Q: The target is a fungal NTF2-related export protein: MADFESIASTPPTHNPTINHGTDQPAEQFVEFYYKAFDSDRNSLAALYGHDSMLTFEASPSQGVGNIIQKLQELPFKQVQHQVATLDAQPSDERGGILVVVSGALLVEEERRPMSYAQTFQLKPRDGSYYVFNDVFRLVYPAA

The starting design is a 63-residue minibinder: SSEEEDREYLQKFYPKEFKKLQKQLKELFKESKGGELSEEAKEQLKFFQFLMKQYKAFKKSLQ

Predicted starting complex, target first:
Amino acid sequence: MADFESIASTPPTHNPTINHGTDQPAEQFVEFYYKAFDSDRNSLAALYGHDSMLTFEASPSQGVGNIIQKLQELPFKQVQHQVATLDAQPSDERGGILVVVSGALLVEEERRPMSYAQTFQLKPRDGSYYVFNDVFRLVYPAA
Amino acid sequence: SSEEEDREYLQKFYPKEFKKLQKQLKELFKESKGGELSEEAKEQLKFFQFLMKQYKAFKKSLQ
Repeated sequence: MADFESIASTPPTHNPTINHGTDQPAEQFVEFYYKAFDSDRNSLAALYGHDSMLTFEASPSQGVGNIIQKLQELPFKQVQHQVATLDAQPSDERGGILVVVSGALLVEEERRPMSYAQTFQLKPRDGSYYVFNDVFRLVYPAA
Repeated sequence: SSEEEDREYLQKFYPKEFKKLQKQLKELFKESKGGELSEEAKEQLKFFQFLMKQYKAFKKSLQ
């Protein structure tokens, strides 16, 4: 599966710009994930499955309902994710993708951005991807 | 949560989410007044199309 949007939009032909830069499902996934998270995190339910696990700051949740409840219970109303780095590579021999993101999180009522790291393991599902594993950490300077 | 609880969650989630997105898109189209769609409208269309794909996969898993 080339990306999350290929079936629902007019497929691009071989665009010379796309052929010069590798079109990566991971970059498109991260863009969608954070856009949805930052605008209405309930929408992320479509990206998880029963076998999904989220660990948010050492607090694990498993399954769609539990994961979305965890995200809804976070003690902030509005956030904006900014991506500084993104790395992606195969997680397995079956088409899974390991995605590692670092960046800055702008939280309403906080004066300074907070650094974060987040790792996704995407698994193929019916011609698309879903989040199988999701690990999020705020990153602090070494003391 | 059990697999059945998550299935029931998603069965309730999709109709509500589609209704929300359709309302948002209707409002965004009104703001464009027949002109070029705003970047926000384009992004919401992409998300709506993505959600339809996920819903199709979900319905297939119920069979």

How does it sit?

A: Every structure and effect here is computed, by comparing predicted interfaces, rather than measured. The binder's first helix lays Leu10 against target Ala45 and Val64, while its Glu17 and Lys20 meet target Asp40 and Ser43. The second helix rests Phe50 on target Phe32 and Leu47. Each step is judged against the template, the best design so far.

Q: Should p.Ser2Glu with p.Phe50Leu go into affinity maturation?

A: No, predicted binding falls sharply, and the binder has no reliable placement. Its loop residue Ser2 has no steady contact, whereas Phe50 covers a hydrophobic patch. Losing the ring is the likelier cause, but neither mutation is isolated.

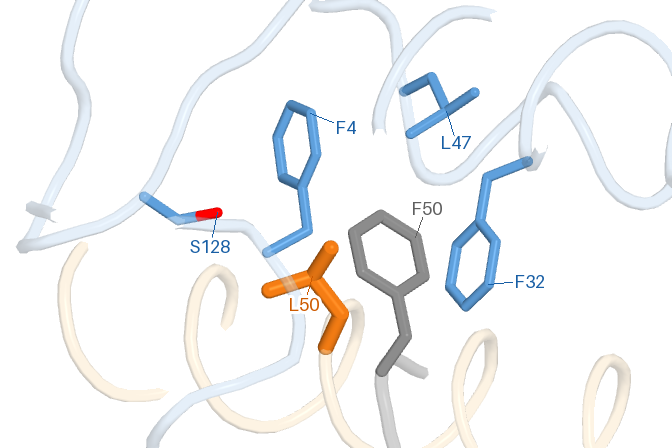
The p.Phe50Leu site, old side chain gray and new orange, with target Phe32 and Leu47 in blue. Dashes in these pictures mark polar contacts in a single prediction; the text follows the consensus of the predictions, so the two can differ.

Q: Should I expect p.Lys53Gln to boost binding?

A: Yes, a boost is predicted, and this becomes the template. In helix 2, Lys53 touches target Ser128 and hydrogen-bonds to the Gly127 backbone. Glutamine keeps neither contact, so the contacts leave the gain unexplained.

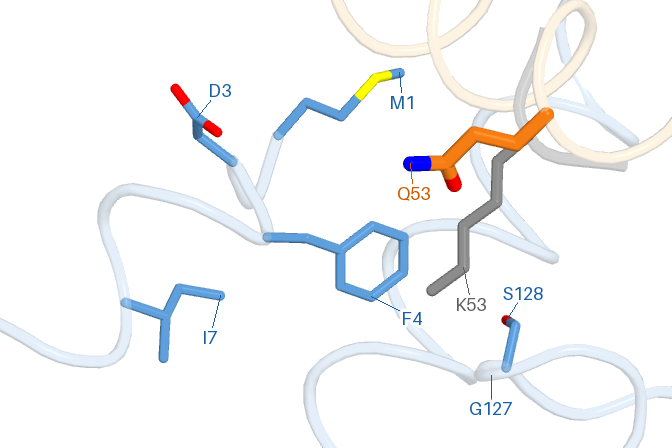
The p.Lys53Gln site beside target Gly127 and Ser128.

Q: Evaluate p.Glu3Lys with p.Gln54Asn against the template.

A: The pair is predicted to underperform badly. Binder position 3 still touches target His50, and position 54 still bonds to target Arg125. Elsewhere, binder Glu17 and Lys20 lose their hydrogen bonds to target Ser43, which may contribute.

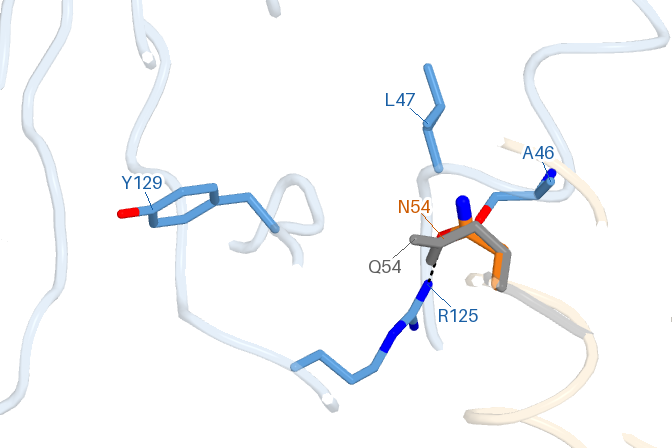
The p.Gln54Asn site with target Ala46, Leu47 and Arg125.

Q: How does p.Leu10Gly with p.Glu17Gln compare in affinity?

A: It falls far short in the prediction. Both positions lie in helix 1, Leu10 against target Ala45 and Val64, and Glu17 bonded to target Ser43. The variant finds no dependable pose, and this step cannot divide the blame.

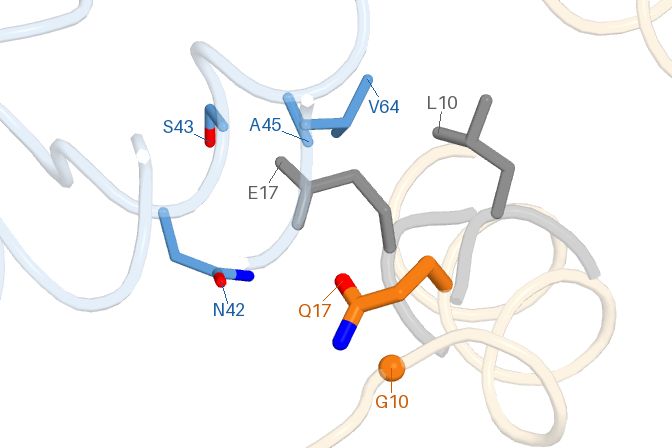
The p.Leu10Gly and p.Glu17Gln sites with target Ser43, Ala45 and Val64.

Q: Should p.Leu10Gly alone go forward?

A: No, it severely undermines predicted binding, again leaving the pose uncertain. Glycine removes the side chain covering target Ala45 and Val64 and tends to loosen helices, and either effect could matter.

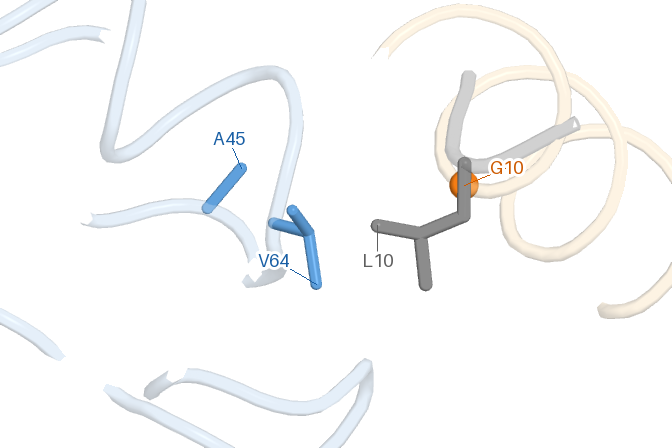
The p.Leu10Gly site facing target Ala45 and Val64.

Q: Should I expect a boost from p.Phe58Tyr?

A: No, expect a decline. Phe58, in helix 2, has no steady contact in this template. Tyrosine reaches target Ala46 and Val64, but the pose shifts and binder Leu10 loses Val64, among other changes. The new packing may come at the expense of the old.

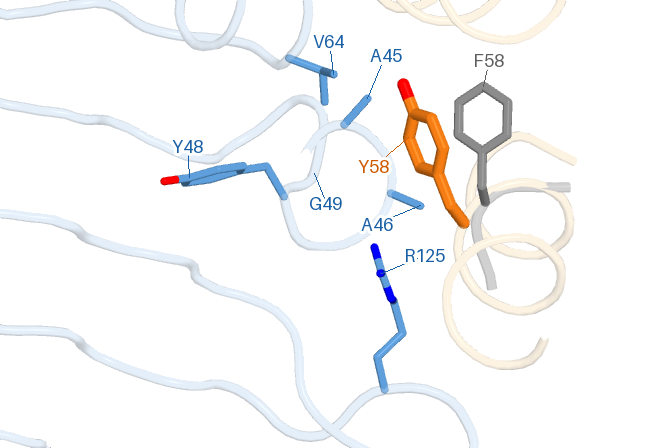
The p.Phe58Tyr site near target Ala46 and Val64.

Q: Evaluate p.Tyr14Met together with p.Glu17Gln.

A: This helix 1 pair is predicted to outperform the template, and replaces it. Tyr14 touches target Ala46, while flexible methionine also reaches Ser43. Glu17 sits near target Asp40, negative beside negative; neutral glutamine hydrogen-bonds to Asp40, keeps the Ser43 bond and touches Asn42. Relieving repulsion plausibly helps, though neither mutation earns sole credit. The pose also shifts, bringing binder Gln44 and Phe47 to target Lys35.

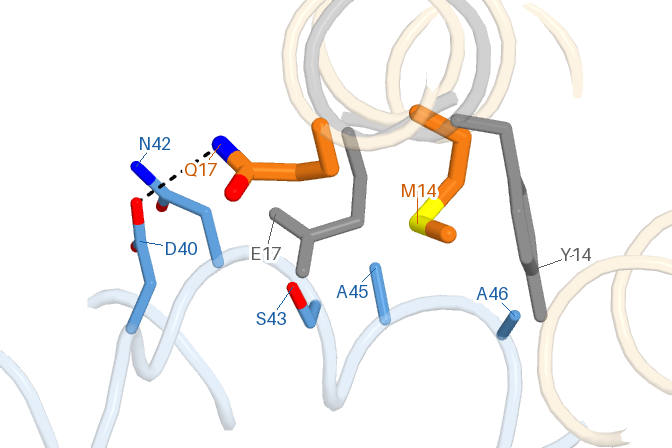
The p.Tyr14Met and p.Glu17Gln sites with target Asp40, Asn42, Ser43 and Ala46.

Q: How does the affinity of p.Phe29Tyr compare?

A: It closely matches in the prediction, so the template stays. Binder Phe29, in helix 1, only grazes target Ile7, and tyrosine makes no lasting contact, so its hydroxyl apparently adds little.

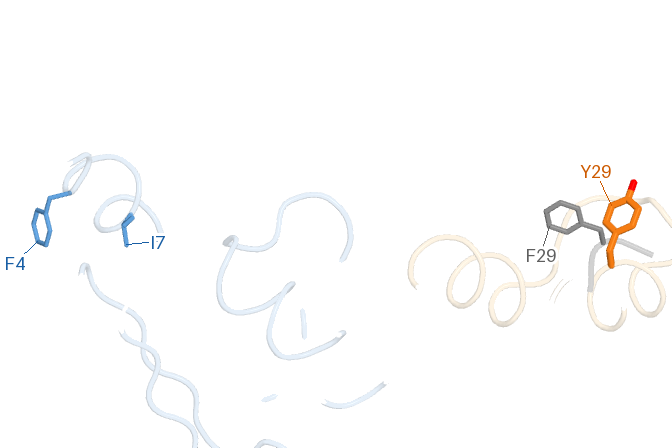
The p.Phe29Tyr site near target Phe4 and Ile7.

Q: Should p.Leu45Arg go into affinity maturation?

A: It is optional, with predicted binding unaffected, and is not carried forward. Leu45, in helix 2, just brushes target Ile7. Arginine gives up that contact, which seems too slight to matter.

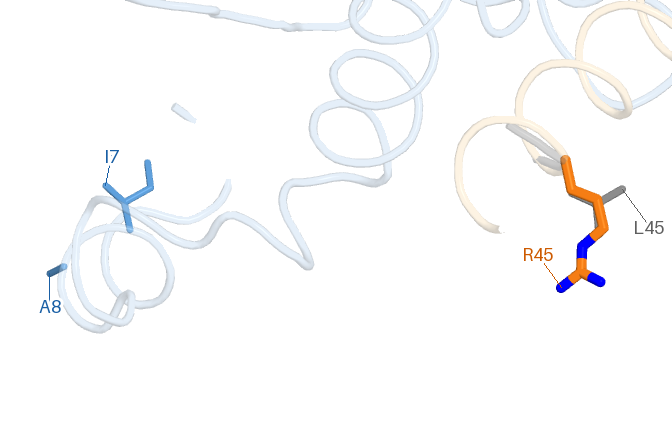
The p.Leu45Arg site near target Ile7 and Ala8.

Q: Is p.Leu25Ile likely to boost binding?

A: No, a decline is expected. Leu25, in helix 1, leans on target Phe4, and isoleucine loses that contact. Binder Tyr9 and Leu10 shed some packing too. Isoleucine is just as large but branches nearer the backbone, so shape may be what counts here.

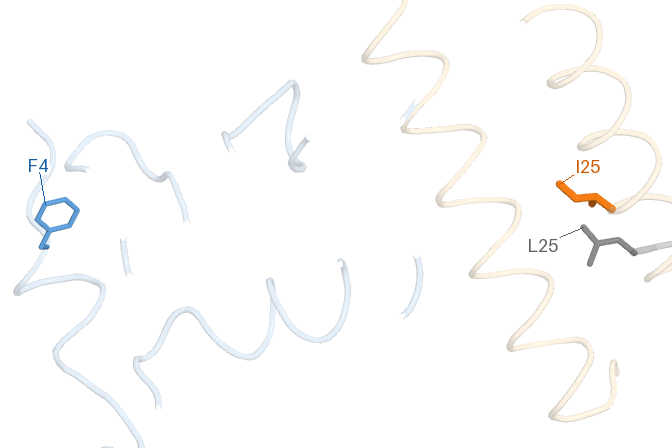
The p.Leu25Ile site beside target Phe4.

Q: Evaluate p.Glu3Lys with p.Gln54Asn on the current template.

A: Now the pair is predicted to outperform it, and becomes the template. Binder position 3 stays against target His50. The shorter Asn54 keeps glutamine's packing on target Ala46 and Leu47 but drops its hydrogen bonds to Arg125, Ser128 and the Tyr129 backbone. Meanwhile, binder Leu51 gains contact with target Leu47. Since the same pair fares badly earlier, its value probably depends on the intervening mutations and the shifted pose.

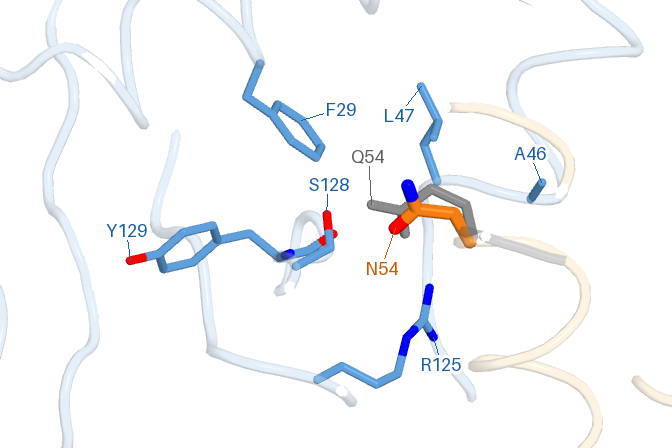
The p.Gln54Asn site with target Ala46, Leu47, Arg125, Ser128 and Tyr129.

Q: How does p.Tyr9Trp with p.Leu51Phe compare in affinity?

A: Its predicted affinity falls far short. In helix 1, tryptophan keeps tyrosine's contacts with target Ala45, Val64, Gly65 and Ile68. In helix 2, position 51 trades target Leu47 for Ser43 and Ala46, both of which binder Met14 loses. That suggests crowding, though either mutation could contribute.

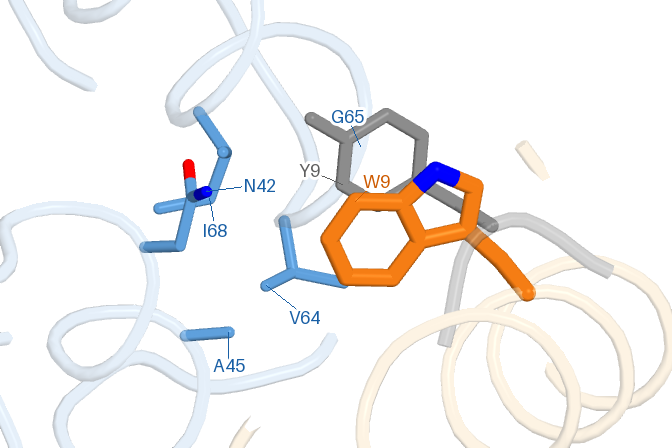
The p.Tyr9Trp site against target Ala45, Val64, Gly65 and Ile68.

Q: Should p.Leu51Phe go forward by itself?

A: No, it alone greatly weakens predicted binding. Phenylalanine again leaves target Leu47 for Ser43 and Ala46, and binder Met14 loses Ser43. The bulkier ring seems to intrude on methionine's space.

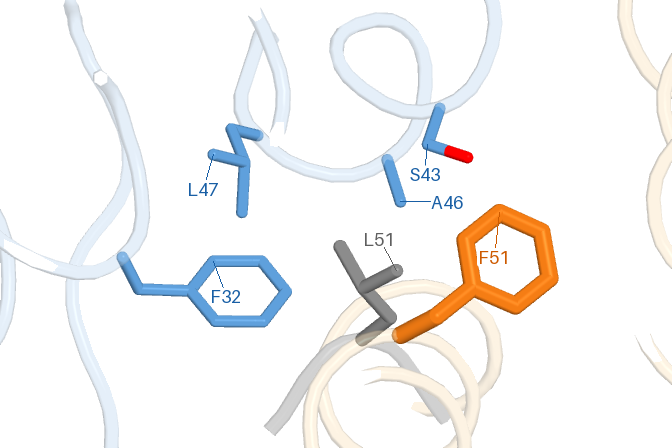
The p.Leu51Phe site with target Ser43, Ala46 and Leu47.

Q: Should I expect p.Arg7Glu with p.Leu51Phe to boost binding?

A: No, expect a steep decline, with no trustworthy pose to inspect. Arg7, in helix 1, has no steady target contact, and reversing its charge does not rescue the replacement of Leu51.

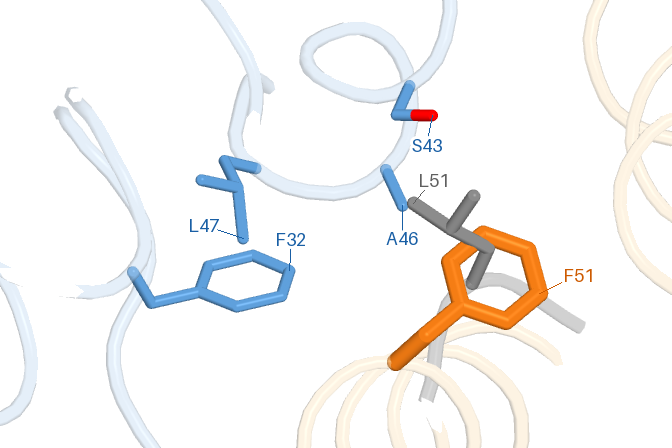
The p.Leu51Phe site among target Phe32, Ser43, Ala46 and Leu47.

Q: Evaluate p.Phe58Tyr against the current template.

A: It is again predicted to underperform. Binder Phe58 now nestles among target Ala46, Tyr48, Gly49, His50, Val64 and Arg125, and tyrosine retains only Gly49 and Val64. In both templates, the added hydroxyl may be hard to accommodate without disturbing nearby packing.

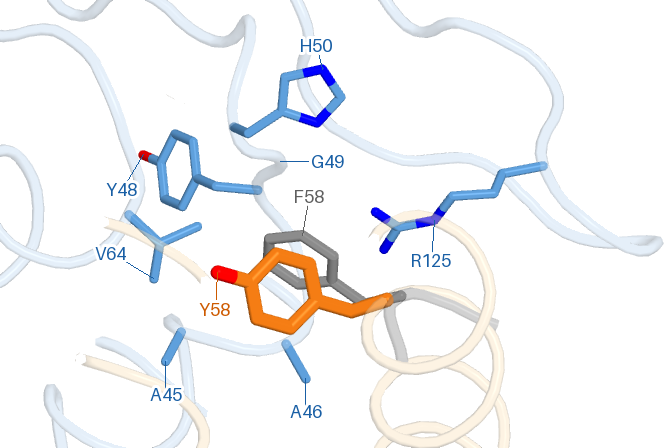
The p.Phe58Tyr site among target Ala46, Tyr48, Gly49, His50, Val64 and Arg125.

Q: How does p.Ser2Thr compare in affinity?

A: The prediction is a close match, and the template stands. Either small polar side chain at this binder loop position merely skims target His50.

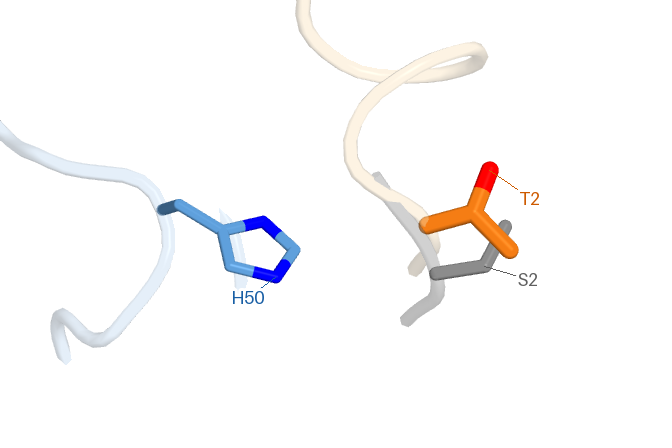
The p.Ser2Thr site near target His50.

Q: Should p.Leu62Val go into affinity maturation?

A: No, it lowers predicted binding. Leu62, at the end of helix 2, rests on target His50. Valine loses that contact, presumably because it is too short, and binder Lys3 also loses His50, although binder Asp6 gains contacts there.

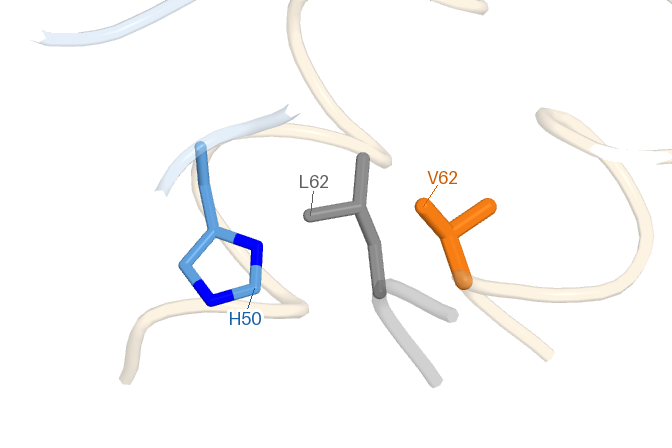
The p.Leu62Val site beside target His50.

Q: Which design comes out best overall?

A: The one carrying p.Glu3Lys, p.Tyr14Met, p.Glu17Gln, p.Lys53Gln and p.Gln54Asn. It is predicted to bind far better than the start, with a confidently modelled interface.

Its sequence is: SSKEEDREYLQKFMPKQFKKLQKQLKELFKESKGGELSEEAKEQLKFFQFLMQNYKAFKKSLQ

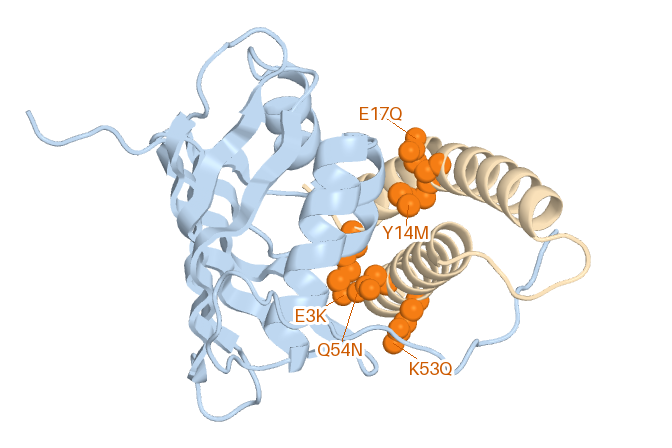
The final complex, target pale blue and binder pale orange, with the mutated side chains as orange spheres.

Q: What does this target want from a binder?

A: The predictions favor closely fitted hydrophobic side chains. Single mutations support binder Leu10 on target Ala45, Leu25 on Phe4, Leu51 on Leu47, Leu62 on His50, and Phe58 in the pocket around Ala46 and Val64. Paired mutations give less direct support for binder Phe50 on target Phe32 and Leu47, flexible Met14 over Ser43 and Ala46, and neutral, hydrogen-bonding Gln17 beside acidic Asp40.

They also favor glutamine over lysine at binder position 53, and Lys3 with Asn54 only once Met14 and Gln17 are present. Binder positions 2, 29 and 45 tolerate threonine, tyrosine and arginine, respectively. The predictions argue against glycine at 10, isoleucine at 25, phenylalanine at 51, tyrosine at 58 and valine at 62, so even conservative swaps can be costly where the binder packs against this target.